The target was an acylphosphatase, a small enzyme that hydrolyzes acyl phosphates, from the Bacteroidota/Chlorobiota group. Its site spanned an arginine-rich helix and the neighboring loops and strands.

Target sequence: MSIVNAKIVVSGSVQGVGYRWFADRIARKHELYGFVENRPDGTVFLEVEGERKAVEECVKDLKTGPRSASVTNVAVEWGPPHHLFIAFKIKA

Starting antibody Fv: VH: EVQLQESGPSLVKPSQTLSLTCSVTGDSDGGDDRSWIRKFPGNKLEYMGYIDDDGDTTYHPSLKSRISITRDTSKNQHYLQLSSVTTEDTATYYCANGPGDYWGEGTLVTVSA VL: DIVLTQSPATLSVTPGDSVSLSCRASQSVRAYLHWYQQKSHESPRLLIKYLRERDSGIPSRFSGSGSGTDFTLSINSVETEDFGMYFCQQYKSDPFTFGGGTKLEIK

Binder residues carry the prefix H: (heavy) or L: (light), target residues carry none, and numbering is sequential along each chain. All complexes were modeled, so structures and binding outcomes alike are predictions, not measurements.

The first mutant carried L:R30E, replacing a CDR-L1 arginine that packed against E31 and Y33 and formed a salt bridge with E31. Predicted affinity improved, and the mutation was kept. The glutamate only grazed Y33, so the contacts did not explain the gain, although negative charge may suit this basic site.

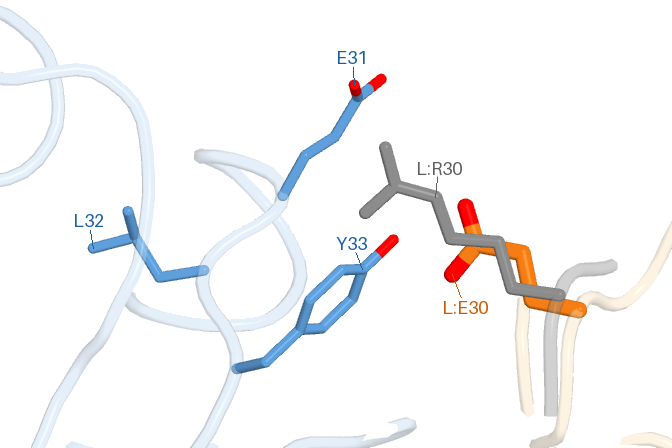
L:R30E near E31 and Y33, with the old side chain gray, the new one orange and target residues blue. In every panel, a dashed line is a polar contact in that particular model; the description keeps to bonds found in a majority of the models.

The next mutant combined H:D32E, L:E30K and L:R54L. H:D32 lay against W21, L:E30 grazed Y33, and L:R54 had no steady contact. What the set did was reduce predicted binding. H:E32 still met W21 and L:K30 restored the E31 salt bridge, but L:Y91 lost its packing on R28. The bridge was apparently not enough.

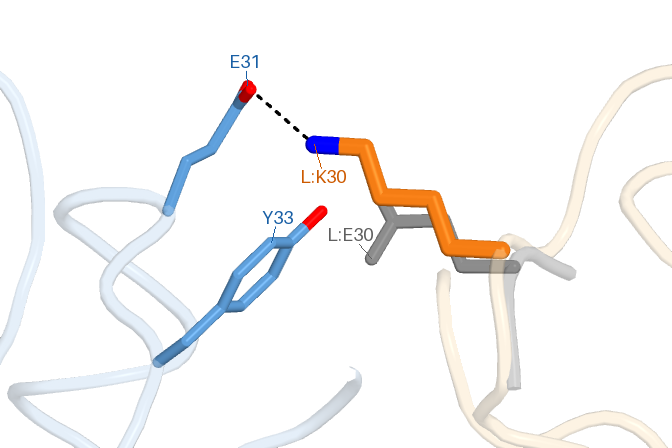
L:E30K beside E31 and Y33.

H:D52T and H:D101A removed a CDR-H2 aspartate paired with R25 and a CDR-H3 aspartate that brushed W21. Here, predicted binding suffered greatly. No reliable pose emerged; losing two negative charges against a basic surface was a plausible cause.

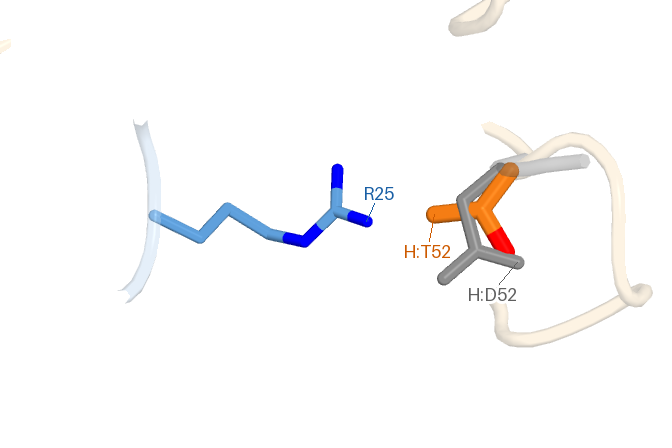
H:D52T and R25, overlaid on the earlier pose.

H:G30D altered a CDR-H1 glycine without steady contacts, while L:E53D shortened a CDR-L2 glutamate paired with K89. Computed affinity rose, and both were carried forward. H:D30 made a backbone hydrogen bond with G18 and took over the R20 salt bridge from H:D29, while L:D53 retained K89. Either carboxylate may have been better placed.

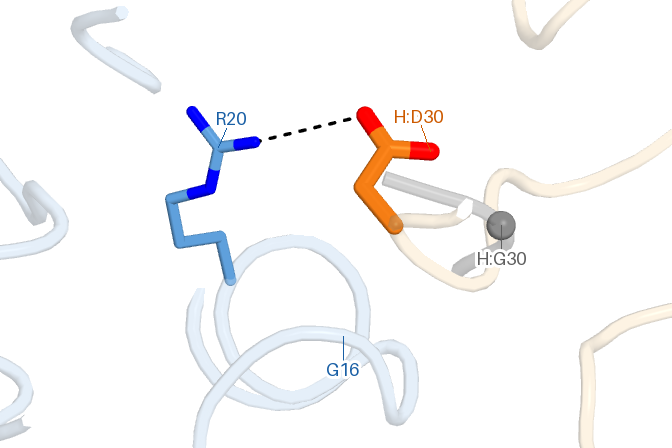
H:G30D beside G16 and R20.

H:D32L and L:Y32F followed. The aspartate packed on and hydrogen-bonded to W21; the tyrosine rested on R28 and A87 and hydrogen-bonded to the F88 backbone. The pair sharply reduced predicted binding. The model found no dependable pose, perhaps because neither new side chain could form a hydrogen bond.

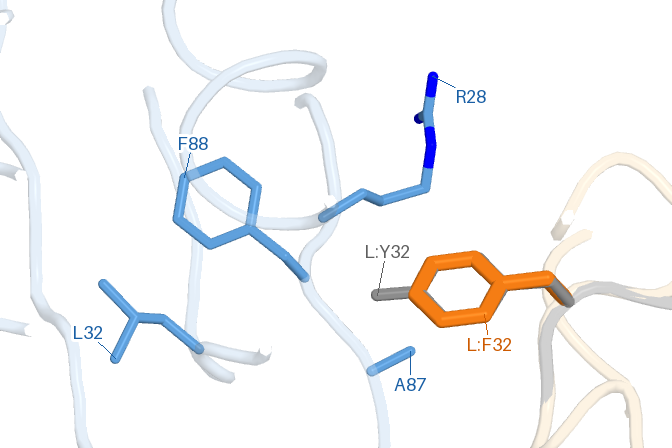
L:Y32F with R28, A87 and F88, overlaid on the earlier pose.

H:D33P replaced an aspartate that touched W21 and paired with R25, and L:F96Y a CDR-L3 ring that skimmed R28. With these, modeled binding improved, and both were retained. H:P33 and H:Y50 packed on W21, and L:Y96 lightly touched W21 and R25. Nonpolar packing on the tryptophan may have outweighed the loss of both R25 salt bridges (from H:D33 and H:D52) and of the H:D32 contacts.

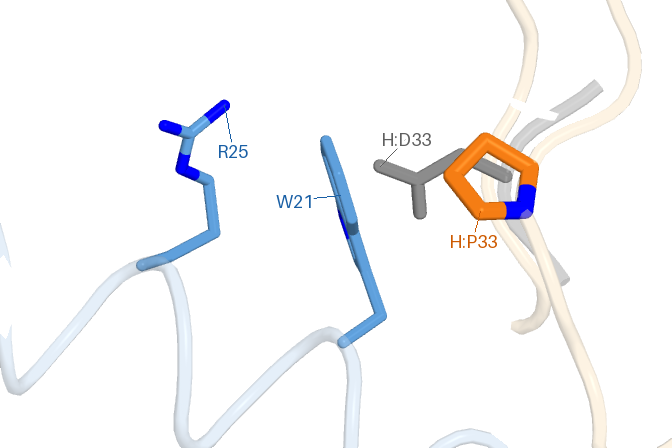
H:D33P beside W21 and R25.

Of the residues changed by H:R34W, L:R52L and L:D94F, only L:R52 steadily touched the target, at I86. Predicted affinity increased, and all three joined the best design so far. L:L52 still packed on I86, a natural partner for leucine, while the new aromatics made no steady contact. H:D30 gained packing on G16, and H:D53 and H:D54 gained hydrogen bonds to the G18 and S68 backbones, suggesting an indirect effect on the heavy-chain loops.

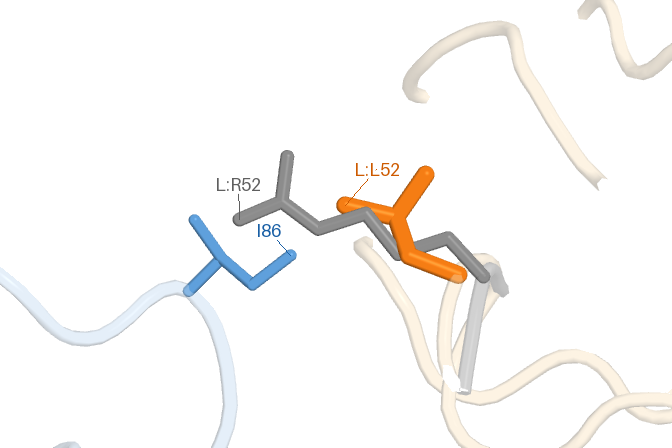
L:R52L beside I86.

H:D52M and L:Y96I changed an aspartate lying against W21 and the tyrosine skimming W21 and R25. Their effect was to lower predicted binding steeply. The methionine packed on W21 and R25, and the isoleucine lost contact. Other residues closed on W21, but H:Y50 left it, and H:D53 and H:D54 lost hydrogen bonds to G18 and R67, so CDR-H2 may have been unsettled.

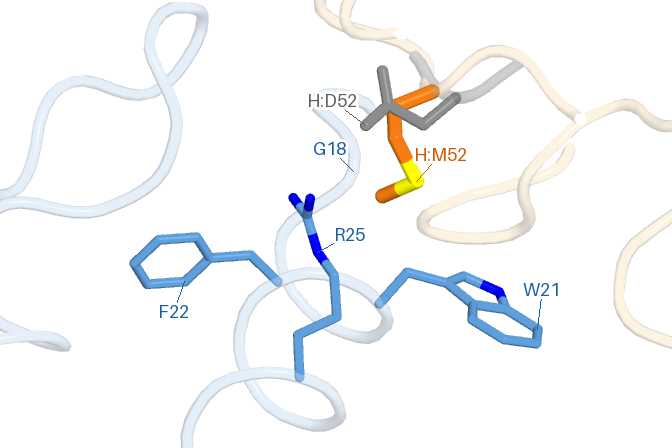
H:D52M among G18, W21, F22 and R25.

H:D53S and L:Y32R altered the aspartate seated on V17 and G18 and the tyrosine bonded to F88. In this case, computed binding suffered badly. The serine's backbone bonded to S68 instead. The arginine paired with D24 but lost the F88 bond and lay close to R28, where like charges probably repelled.

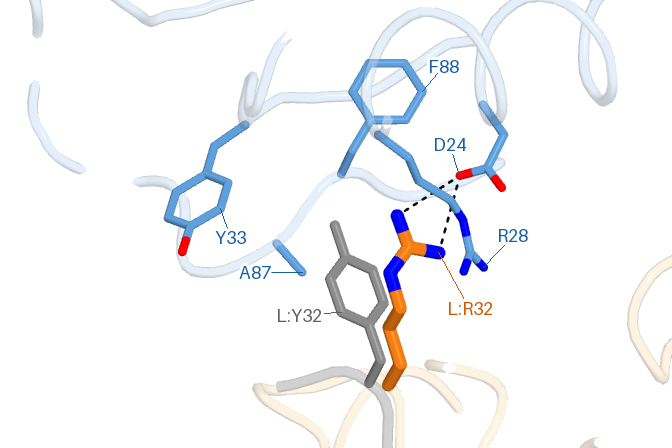
L:Y32R among D24, R28, A87 and F88.

H:D29E, H:G31A and L:Y50T came next. H:D29 was again paired with R20, H:G31 brushed G18, R20 and W21, and L:Y50 packed on K89 and bonded to the I90 backbone. Predicted affinity declined. H:E29 took over from H:D30 at G16 and N38, H:A31 lost contact, and L:T50 touched only K89. Giving up the H:D29 salt bridge or the I90 bond could account for the decline.

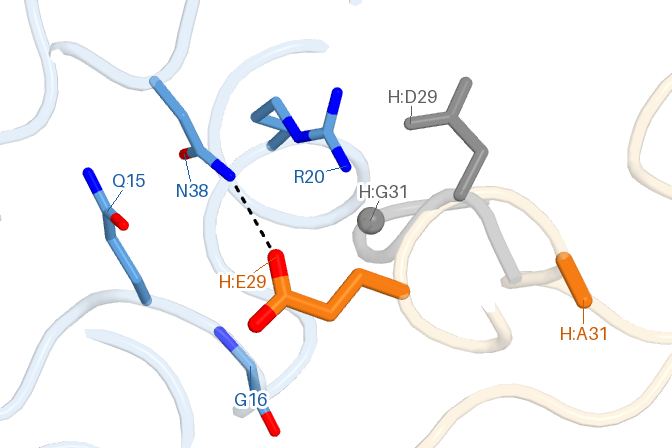
H:D29E and H:G31A near G16, R20 and N38, with the old binder overlaid on the new pose.

L:E30K, L:D53E and L:R54L changed a glutamate now hydrogen-bonded to Y33, the partner of K89, and an arginine without steady contacts. Together they weakened modeled binding. L:E53 kept the salt bridge and L:L54 stayed clear, whereas L:K30 only brushed E31 and Y33. The lost hydrogen bond and reversed charge may have contributed.

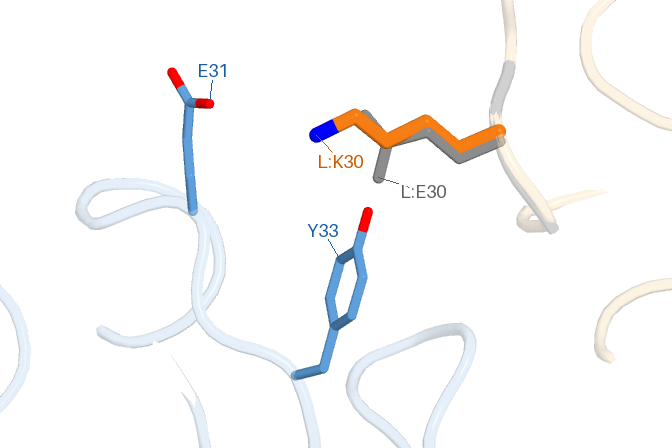
L:E30K near E31 and Y33.

H:D52Y, L:E30I and L:D53Q replaced acidic residues that met W21, Y33 and K89, respectively. For this mutant, predicted binding suffered severely. No trustworthy pose was obtained, possibly because so much negative charge was removed at once.

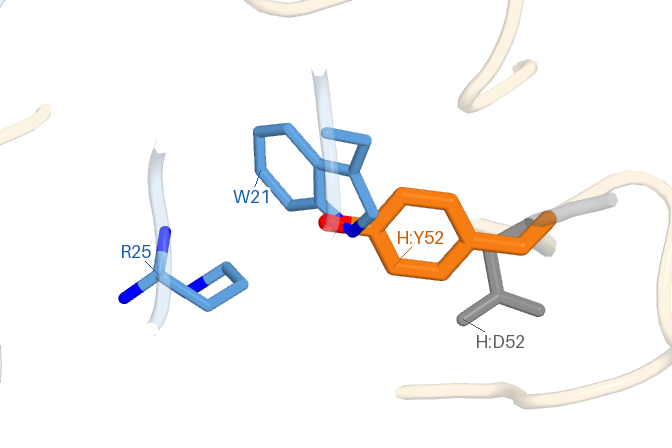
H:D52Y with W21 and R25, overlaid on the earlier pose.

H:D53R and L:Y91L changed the aspartate bonded to the G18 backbone and a CDR-L3 tyrosine whose own backbone bonded to R28. Computed affinity was much lower. L:L91 kept its bond, but the pose shifted and L:L52 left I86. H:R53 packed on V17 and G18 without the hydrogen bond, probably because arginine cannot replace a carboxylate as an acceptor.

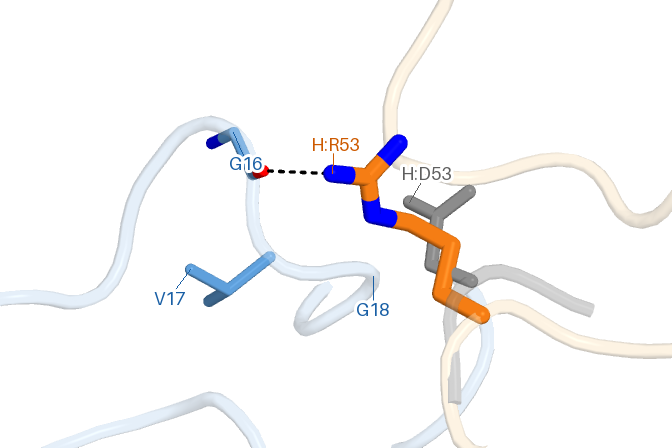
H:D53R beside G16, V17 and G18.

H:D54S and L:E30D trimmed an aspartate with several hydrogen bonds to R67 and S68 and the glutamate bonded to Y33. The combination reduced predicted binding. H:S54 kept only its backbone bond to R67, L:D30 merely grazed Y33, and H:D53 left V17. Both new side chains may have been too short.

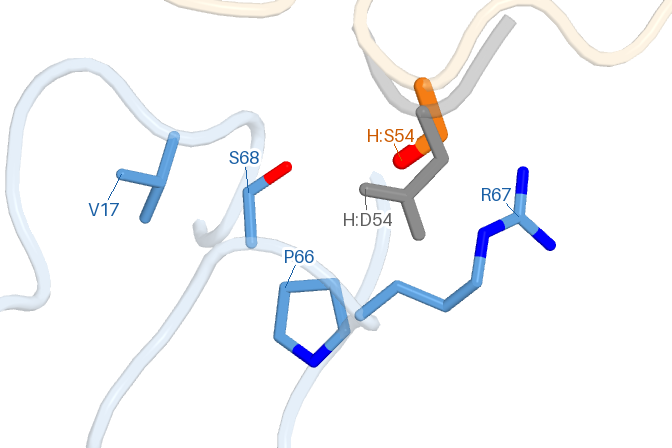
H:D54S near V17, P66, R67 and S68.

L:Y91L was then tested alone, at the tyrosine whose backbone bonded to R28. Predicted binding was essentially unaffected, and the mutation was not kept. The bond survived, as a main-chain interaction can, and H:D30 lost its G16 and N38 contacts at little apparent net cost. This pointed to H:D53R as the main liability in the earlier pair.

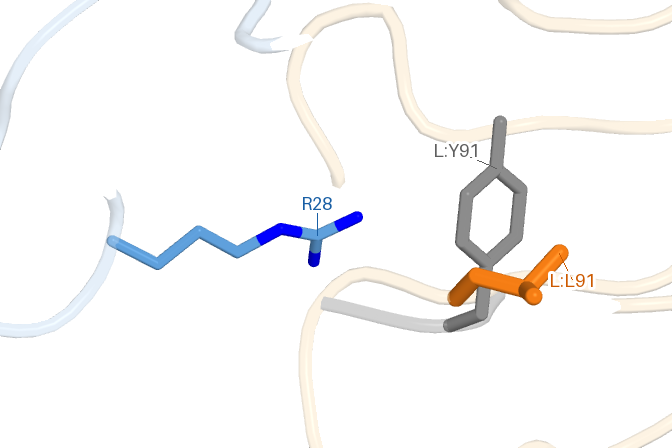
L:Y91L beside R28.

L:Y32A and L:Y50Q removed the tyrosines that packed on R28, A87 and K89 and bonded to the F88 and I90 backbones. Expected affinity fell sharply. The model gave no convincing pose, suggesting that at least one ring anchored the light chain.

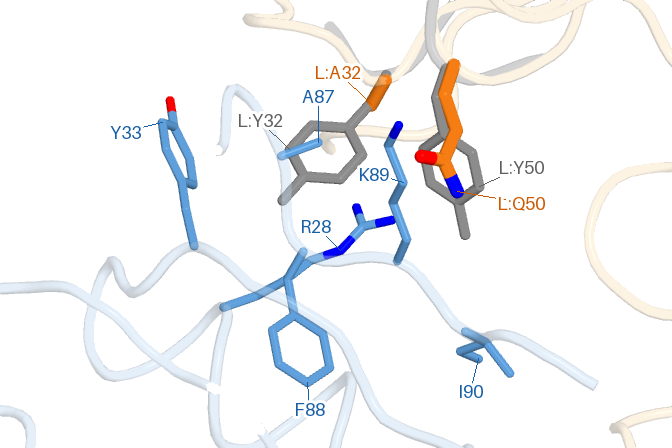
L:Y32A and L:Y50Q with R28, A87, F88, K89 and I90, overlaid on the earlier pose.

The best design overall carried H:G30D, H:D33P, H:R34W, L:R30E, L:R52L, L:E53D, L:D94F and L:F96Y. It had a confidently modeled interface and was predicted to bind far better than the start.

Final design: VH: EVQLQESGPSLVKPSQTLSLTCSVTGDSDDGDPWSWIRKFPGNKLEYMGYIDDDGDTTYHPSLKSRISITRDTSKNQHYLQLSSVTTEDTATYYCANGPGDYWGEGTLVTVSA VL: DIVLTQSPATLSVTPGDSVSLSCRASQSVEAYLHWYQQKSHESPRLLIKYLLDRDSGIPSRFSGSGSGTDFTLSINSVETEDFGMYFCQQYKSFPYTFGGGTKLEIK

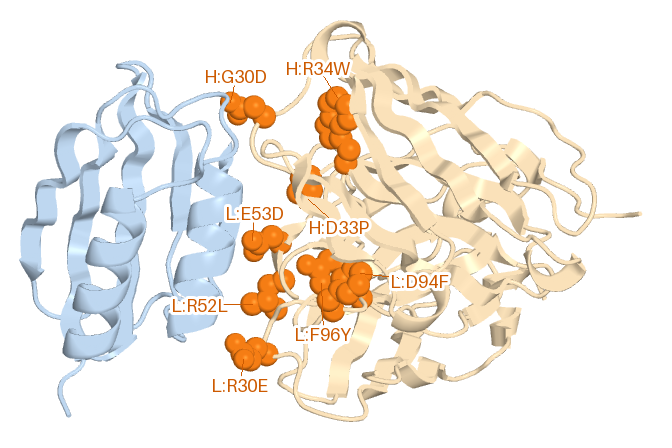
The final complex, with the target pale blue, the binder pale orange and mutated side chains as orange spheres.

Although most mutations were tested only in groups, the predictions favored an acidic binder with well-placed nonpolar patches. Aspartates served at H:29 and H:30 for R20, H:53 for the G18 backbone, H:54 and H:56 for R67 and S68, and L:53 for K89, with glutamate at L:30 for Y33. W21 was covered by H:P33, H:Y50 and H:D52, and I86 by L:A31 and L:L52. Tyrosines at L:32 and L:50 supplied both packing and hydrogen bonds to the F88 and I90 backbones, while L:91 tolerated leucine. The predictions argued against replacing those two tyrosines or the aspartates at H:52 to H:54, and against positive charge at H:53, L:30 or L:32, even where it offered a salt bridge.